The starting design was an antibody Fv that sat against a largely helical surface of a putative adenylate kinase from Methanosarcina mazei. All structures and outcomes described here were computed, so each statement about binding is a prediction drawn from a modeled interface, not a measurement.

Target: MLIGLTGTPGTGKTSVSKLLEKRRGWKVVYLNDLIKEEHLYSEVDEERDSVIADMELIRERLSGILEEEKGQHAEKAKVNGEEKENITIIESHLAHYITDIVIVLRAYPPELKKRLEKRGYSEEKINENAEAESIDLILAEAFEWCKKVFEVNTTGRTAEETLGDVEKIIDYILAGKENELQEYIPGSLDWIDSVP

Starting design: VH: EVQLVQSGAEVKKPGASVKVSCKASGYTFTKYSIHWVRQAPGQGLEWIGWIVAGNDYERYNQKFKGRATLTADTSTSTAYLELSSLRSEDTAVYYCARQGRWTPLDYWGQGTLVTVSS VL: DIVMTQSPDSLAVSLGERATINCKSSQSVLYYSHNKNYLAWYQQKPGQPPKLLIYWASTRESGVPDRFSGSGSGTDFTLTISSLQAEDVAVYYCQQYYSLRTFGQGTKVEIK

Backbone model:
Amino acid sequence: MLIGLTGTPGTGKTSVSKLLEKRRGWKVVYLNDLIKEEHLYSEVDEERDSVIADMELIRERLSGILEEEKGQHAEKAKVNGEEKENITIIESHLAHYITDIVIVLRAYPPELKKRLEKRGYSEEKINENAEAESIDLILAEAFEWCKKVFEVNTTGRTAEETLGDVEKIIDYILAGKENELQEYIPGSLDWIDSVP
Amino acid sequence: EVQLVQSGAEVKKPGASVKVSCKASGYTFTKYSIHWVRQAPGQGLEWIGWIVAGNDYERYNQKFKGRATLTADTSTSTAYLELSSLRSEDTAVYYCARQGRWTPLDYWGQGTLVTVSS
Amino acid sequence: DIVMTQSPDSLAVSLGERATINCKSSQSVLYYSHNKNYLAWYQQKPGQPPKLLIYWASTRESGVPDRFSGSGSGTDFTLTISSLQAEDVAVYYCQQYYSLRTFGQGTKVEIK
């Protein structure tokens, strides 16, 4: 099962994903790193020191990773006598372009700015991402791309609290109980006036 | 084939409301958003807002906030624009358009002329 | 709101010649984290709804002839028709879809 963990840079995707790996042992693919390390891009934007991701190359590479994970999971299940759903998390602000099920992390744009400042982002990048969060850019795209969209507000919450929300969503999906996840129905946040 | 078929022309008095319908066919209605765009006679295109069909997520051009209401009926695959407190400057052709996957507005309705006159 | 300004307002071009339409946004429509320009071009013929030509600044929509191309980044964009055909007589609009949606005022293209 492939689940996207997406959100504007600074919403806590990486921190939550590392905690998921540690606590649940689920495979996490850090997509931005994969794209750069395996050259899953069509061109380099030298002016911006960035790459233009190639979605077909990415999908092909992820298909290979999933086949490898299925083989390894099946072997472990035979040895241990266990049968268990294989979970792979795609961590990226691009994950909603790839997965049918996505969890969108959200953060109040003024708080997002403070988080990004601590990471050493330029003022221009900080303002861009705060604006993108205020206009629901990633959430709106998730609605267009994904079959199931869940929203988690990370504002004023610890990484452990956010981890708990993400784990609950995934556990309910695995149990076929995702219709009981009223707290994570998207669309209730409106931060358009939070930035100038 | 993707089609968006809109309701017929309307004539309204200032202060009234109008409700324009947009019936979708040829695709899964709940998987795409519907946008509304208007064009006054001899003028350019003006975006009104959008709604995610099958969800209560909608956003509006600030100019129309408080006057425009977007709704969708998934049982009939129909989107609606309701515009209240009409003025003569609201006289326009009103289009619905679908946002595609990876594409902005890829299919458009035929347009609905709304005339506001005293 | 992001204001989109097109130039020129109208353009007369001989058949088979190049037509160039410029579009400028009041702020960048390049989302750095996606490395994408949220900019589209539409064609509208008289009595018809608009038709999508270009999205992501430079990607042609399916079925759009190769003579249509888009270029630019950030705030400055260009639609080029490399060899104008009779059926290309229309009004052309740029649109940003980064922050809500706004259209340029349109550029009318006519045969000289």

Residues are numbered sequentially along each chain, without an antibody numbering scheme. The heavy chain laid CDR-H2 against target D136, L139, A140 and F143, while CDR-H3 reached target Y97, E144 and W145. In the light chain, CDR-L1 spread across target R48, I52, H93, E128 and N129, and CDR-L3 rested on target E131, I135 and L137. This design was the first template, meaning the best design so far, from which each variant was made.

The first swap, heavy W102→F, replaced a CDR-H3 tryptophan that lay against target Y97 and W145. The variant came out behind in the prediction and was dropped. The phenylalanine could not be placed reliably, so contacts offered no explanation, though a smaller ring with no polar group may have held this site less well.

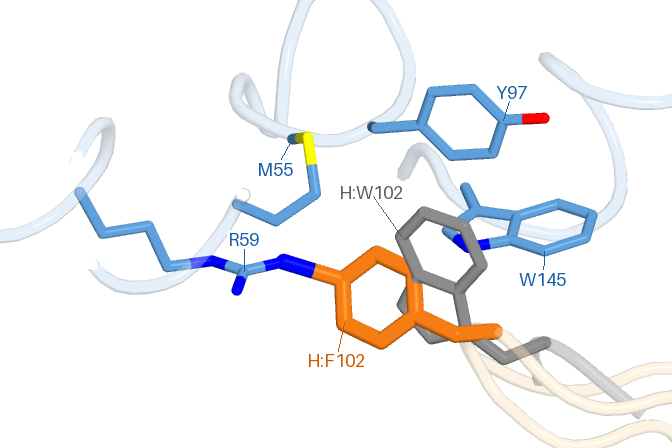
Heavy W102→F is shown near target Y97 and W145, with the old side chain gray, the new one orange and target residues blue. Throughout, dashed lines are the polar contacts of just the one model drawn; a bond that most other predictions lack is treated as absent in the text.

Light S33→N altered a CDR-L1 serine that hydrogen-bonded to target N129 and, through its backbone, to target H93. Predicted affinity was about the same, and the template stood. Asparagine preserved those bonds and also leaned on target P9 and H93. Either small polar residue apparently met the needs of the site.

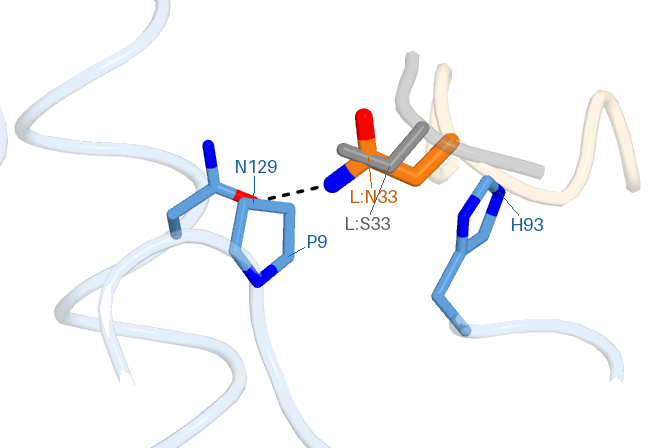
Light S33→N is shown with target P9, H93 and N129.

Farther along that loop, light N35→W put a bulky ring where asparagine had touched target I52. The predicted effect was strongly negative, and the swap was discarded. The model gave no dependable placement for the tryptophan. Crowding is a plausible cause, but there were no contacts to confirm it.

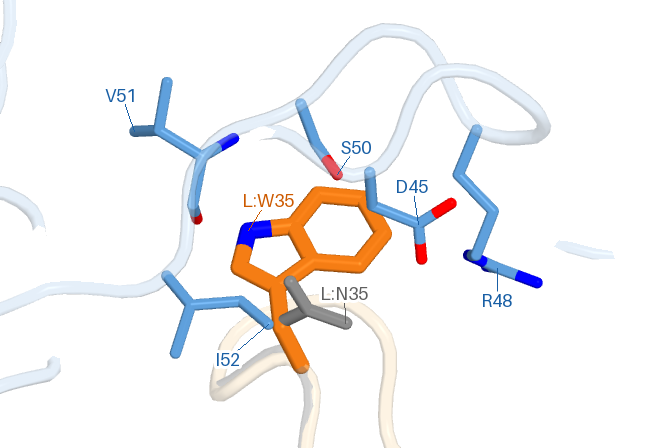
Light N35→W is shown beside target S50, V51 and I52.

Heavy W102→Y returned to the tryptophan resting on target Y97 and W145. This variant came out ahead in the prediction and became the template. Tyrosine stayed against target W145, while heavy K31 gained contact with target K147 and light W56 with target W145. Since tyrosine differs from phenylalanine only by a hydroxyl, the series suggests that a ring with a polar tip suited the site better than either a bare ring or the larger indole.

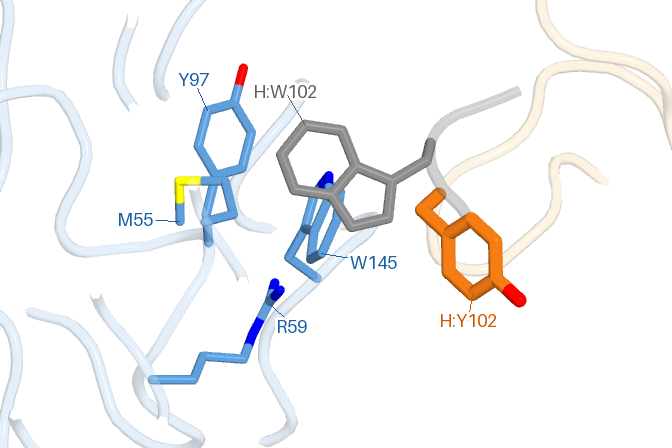
Heavy W102→Y is shown among target M55, R59, Y97 and W145.

The next variant combined light Y31→M and light Y38→M. Light Y31 had covered target E128, A132 and L137 and hydrogen-bonded to target N129; light Y38 had touched target L137 and E141 and hydrogen-bonded to the latter. Predicted affinity was far lower, so both tyrosines stayed. Neither methionine could be positioned with confidence. A flexible side chain lacking both ring and hydroxyl probably could not replace that mix of packing and hydrogen bonding, although the loss cannot be assigned to either swap alone.

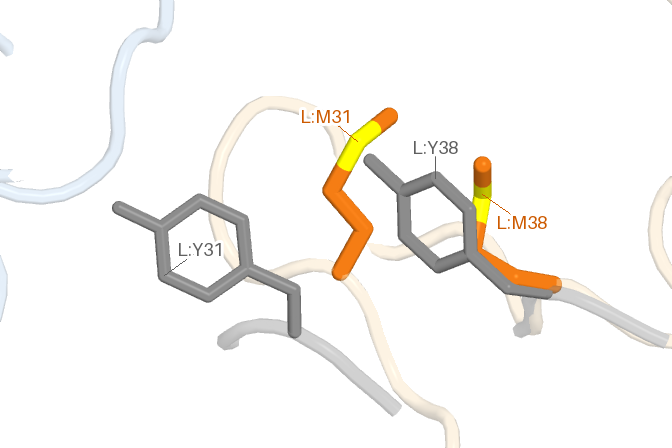
Light Y31→M and Y38→M are shown with the old binder laid onto the new pose and no target residue near enough to draw.

Heavy K31→S and heavy V52→W were made together, replacing a CDR-H1 lysine that touched target K147 and a CDR-H2 valine that touched target F143. The predicted effect was neutral, and neither was kept. The serine only grazed target F143 and E144, whereas the tryptophan spread over target L139, A140 and F143 and hydrogen-bonded to target E144. Meanwhile heavy Y57 lost its hold on target L139 and F143, so the new ring may simply have taken over surface that a neighbor had already covered.

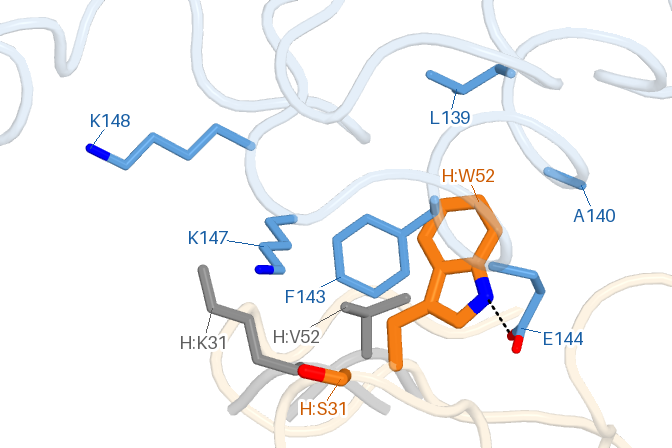
Heavy K31→S and V52→W are shown with target L139, A140, F143, E144 and K147.

Heavy K31→D and heavy V52→N changed the same residues, which faced target K147 and F143 respectively. Predicted affinity was higher, and both swaps entered the template. Aspartate formed a salt bridge with target K147, where like charges had previously met, and asparagine hydrogen-bonded to the backbone of target F143 and E144. Nearby, heavy W50 shifted from target A140 to F143 and E144. Better matching of charges and polar groups likely helped, but neither swap was tested separately.

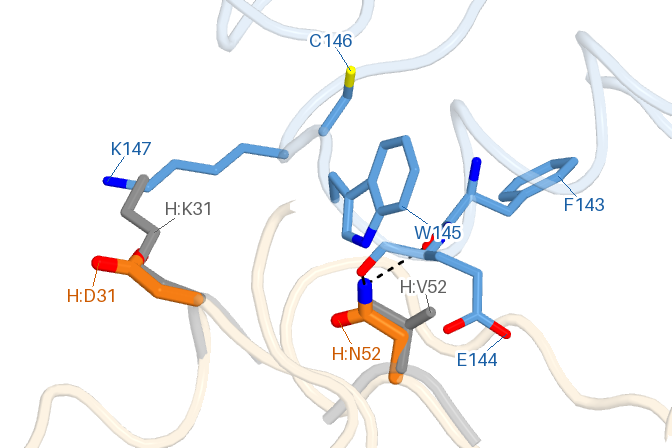
Heavy K31→D and V52→N are shown along target F143 to K147, with the old binder laid onto the new pose.

Light Y32→N removed a CDR-L1 ring that lay on target R48 and E128, at a position whose backbone also bonded to E128. The variant came out level in the prediction and was set aside. Asparagine retained the backbone bond and added hydrogen bonds to both target residues. These may have been offset by the missing ring or by losses elsewhere, including the bond from heavy Y102 to target R59.

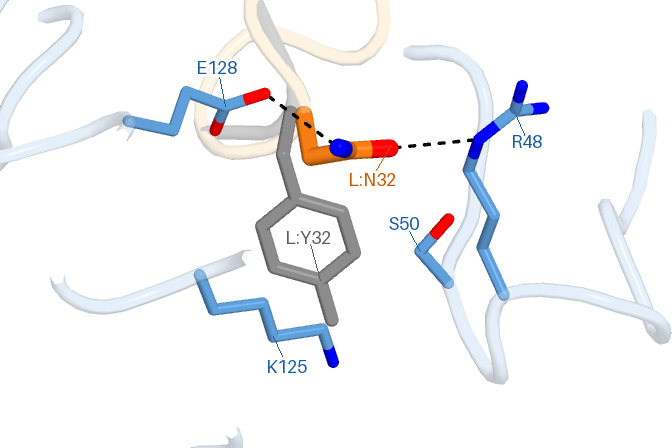
Light Y32→N is shown with target R48, S50, K125 and E128.

Light N35→K replaced an asparagine that, in this template, hydrogen-bonded to target S50 as well as touching target I52. Predicted affinity hardly moved, and asparagine remained. Lysine lay along target S50, V51 and I52 without that hydrogen bond. Its slender, flexible chain could presumably adapt to this strand in a way that rigid tryptophan could not.

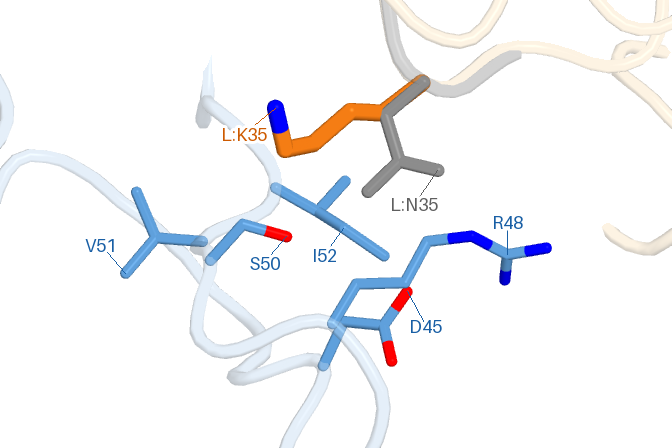
Light N35→K is shown near target D45, R48 and S50 to I52.

With light Y32→T, the ring against target R48 and E128 gave way to a short, branched side chain. There was no clear predicted effect, and the template was unchanged. Threonine still touched both residues, kept the backbone bond and added a side-chain hydrogen bond to target E128. That seemed to be a roughly even exchange for the ring.

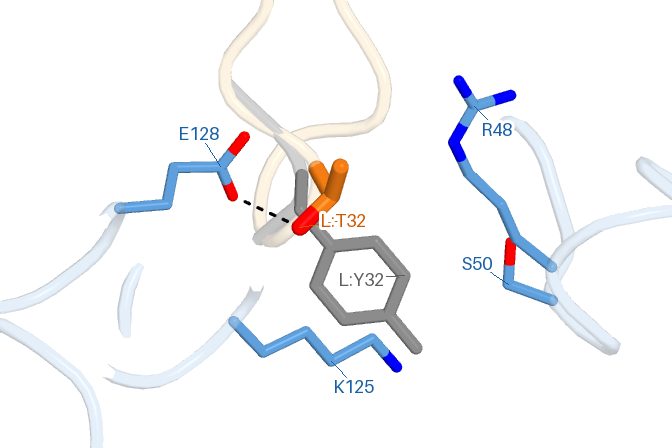
Light Y32→T is shown beside target R48 and E128.

Light Y32→S placed a still smaller residue where tyrosine met target R48 and E128. The variant came out slightly ahead in the prediction and was carried forward. Serine bonded to target E128 through both backbone and side chain, and heavy R101 gained a bond to the backbone of target Y97. Because asparagine and threonine had also bonded to E128, that interaction alone did not explain the small edge. Serine may have fitted a little more easily.

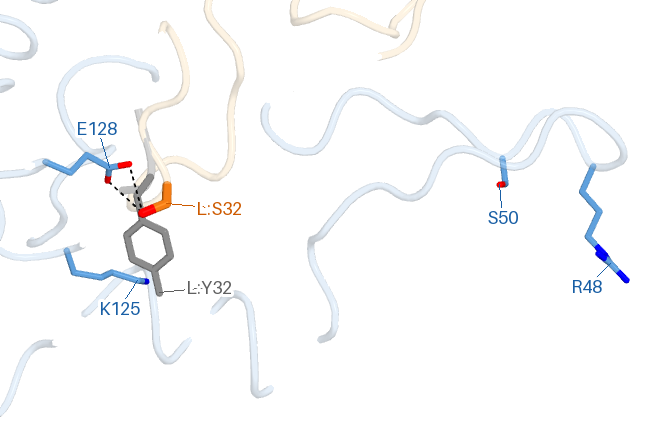
Light Y32→S is shown among target R48, S50, K125 and E128.

In CDR-H2, heavy W50→F shrank a ring that rested on target F143 and E144 and donated a hydrogen bond to E144. Predicted affinity was essentially unchanged, so tryptophan was retained. Phenylalanine covered the same residues without the bond, suggesting that aromatic packing mattered more here than the indole nitrogen.

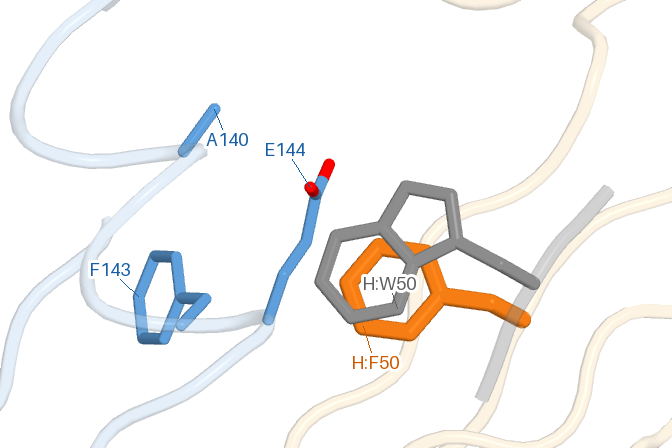
Heavy W50→F is shown with target A140, F143 and E144.

Heavy Q99→F introduced a ring in place of a CDR-H3 glutamine that touched target E144. The prediction put the variant even with the template, and it was not adopted. Phenylalanine reached target W145 as well as E144. The added packing may have been balanced by the cost of setting a nonpolar ring beside a carboxylate.

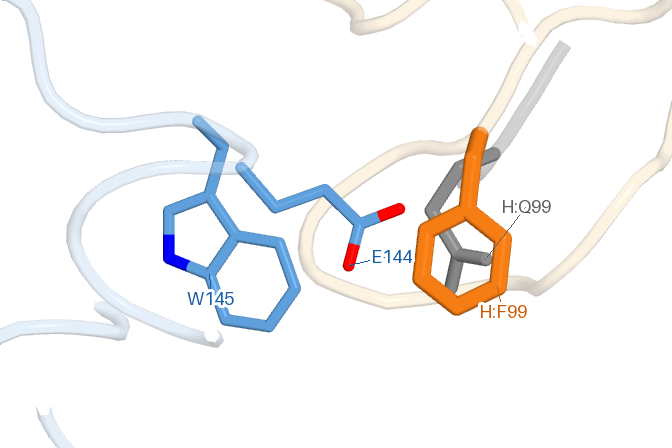
Heavy Q99→F is shown against target E144 and W145.

Heavy Q99→H exchanged the same glutamine beside target E144 for an imidazole ring. The predicted effect was positive, and the variant became the template. Like phenylalanine, histidine touched target E144 and W145, and heavy S33 gained a hydrogen bond to E144; here light W56 also met target Y97. With such similar direct contacts, the likely difference was that a smaller, polar ring sat more comfortably next to the glutamate.

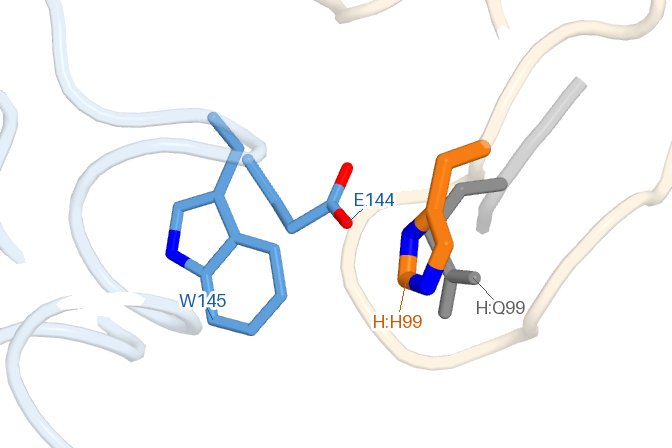
Heavy Q99→H is shown with target E144 and W145.

That variant was the best overall and came out far ahead of the starting design in the prediction, with a confidently modeled interface. It carried heavy K31→D, V52→N, Q99→H and W102→Y, together with light Y32→S.

Final design: VH: EVQLVQSGAEVKKPGASVKVSCKASGYTFTDYSIHWVRQAPGQGLEWIGWINAGNDYERYNQKFKGRATLTADTSTSTAYLELSSLRSEDTAVYYCARHGRYTPLDYWGQGTLVTVSS VL: DIVMTQSPDSLAVSLGERATINCKSSQSVLYSSHNKNYLAWYQQKPGQPPKLLIYWASTRESGVPDRFSGSGSGTDFTLTISSLQAEDVAVYYCQQYYSLRTFGQGTKVEIK

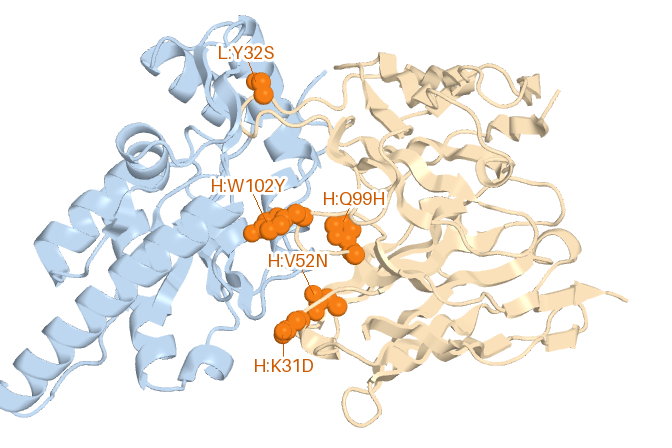
The whole final complex is shown with the target pale blue, the binder pale orange and the side chains that differ from the start as orange spheres.

On the heavy side, the predictions favored polar partners for target F143 to K147. An acid at heavy 31 met target K147 and an amide at heavy 52 met the target backbone, although these were favored only as a pair. A small polar ring at heavy 99 suited target E144, which in the final model was also held by heavy S33, heavy H35 and light R101. Either aromatic residue served at heavy 50. Heavy 102 did best with tyrosine, which ended up against target M55, R59 and Y97, hydrogen-bonded to R59 and the Y97 backbone.

On the light side, the predictions favored keeping the tyrosine pair at light 31 and 38, which covered target L137 and bonded to target N129 and E141. Small polar residues suited light 32 and 33, with a slight preference for serine at 32, and light 35 accepted asparagine or lysine. The changes to avoid were tryptophan at light 35, phenylalanine at heavy 102, and methionine at light 31 and 38 together. Across this surface, predicted affinity tended to follow well-matched polar groups more than added bulk.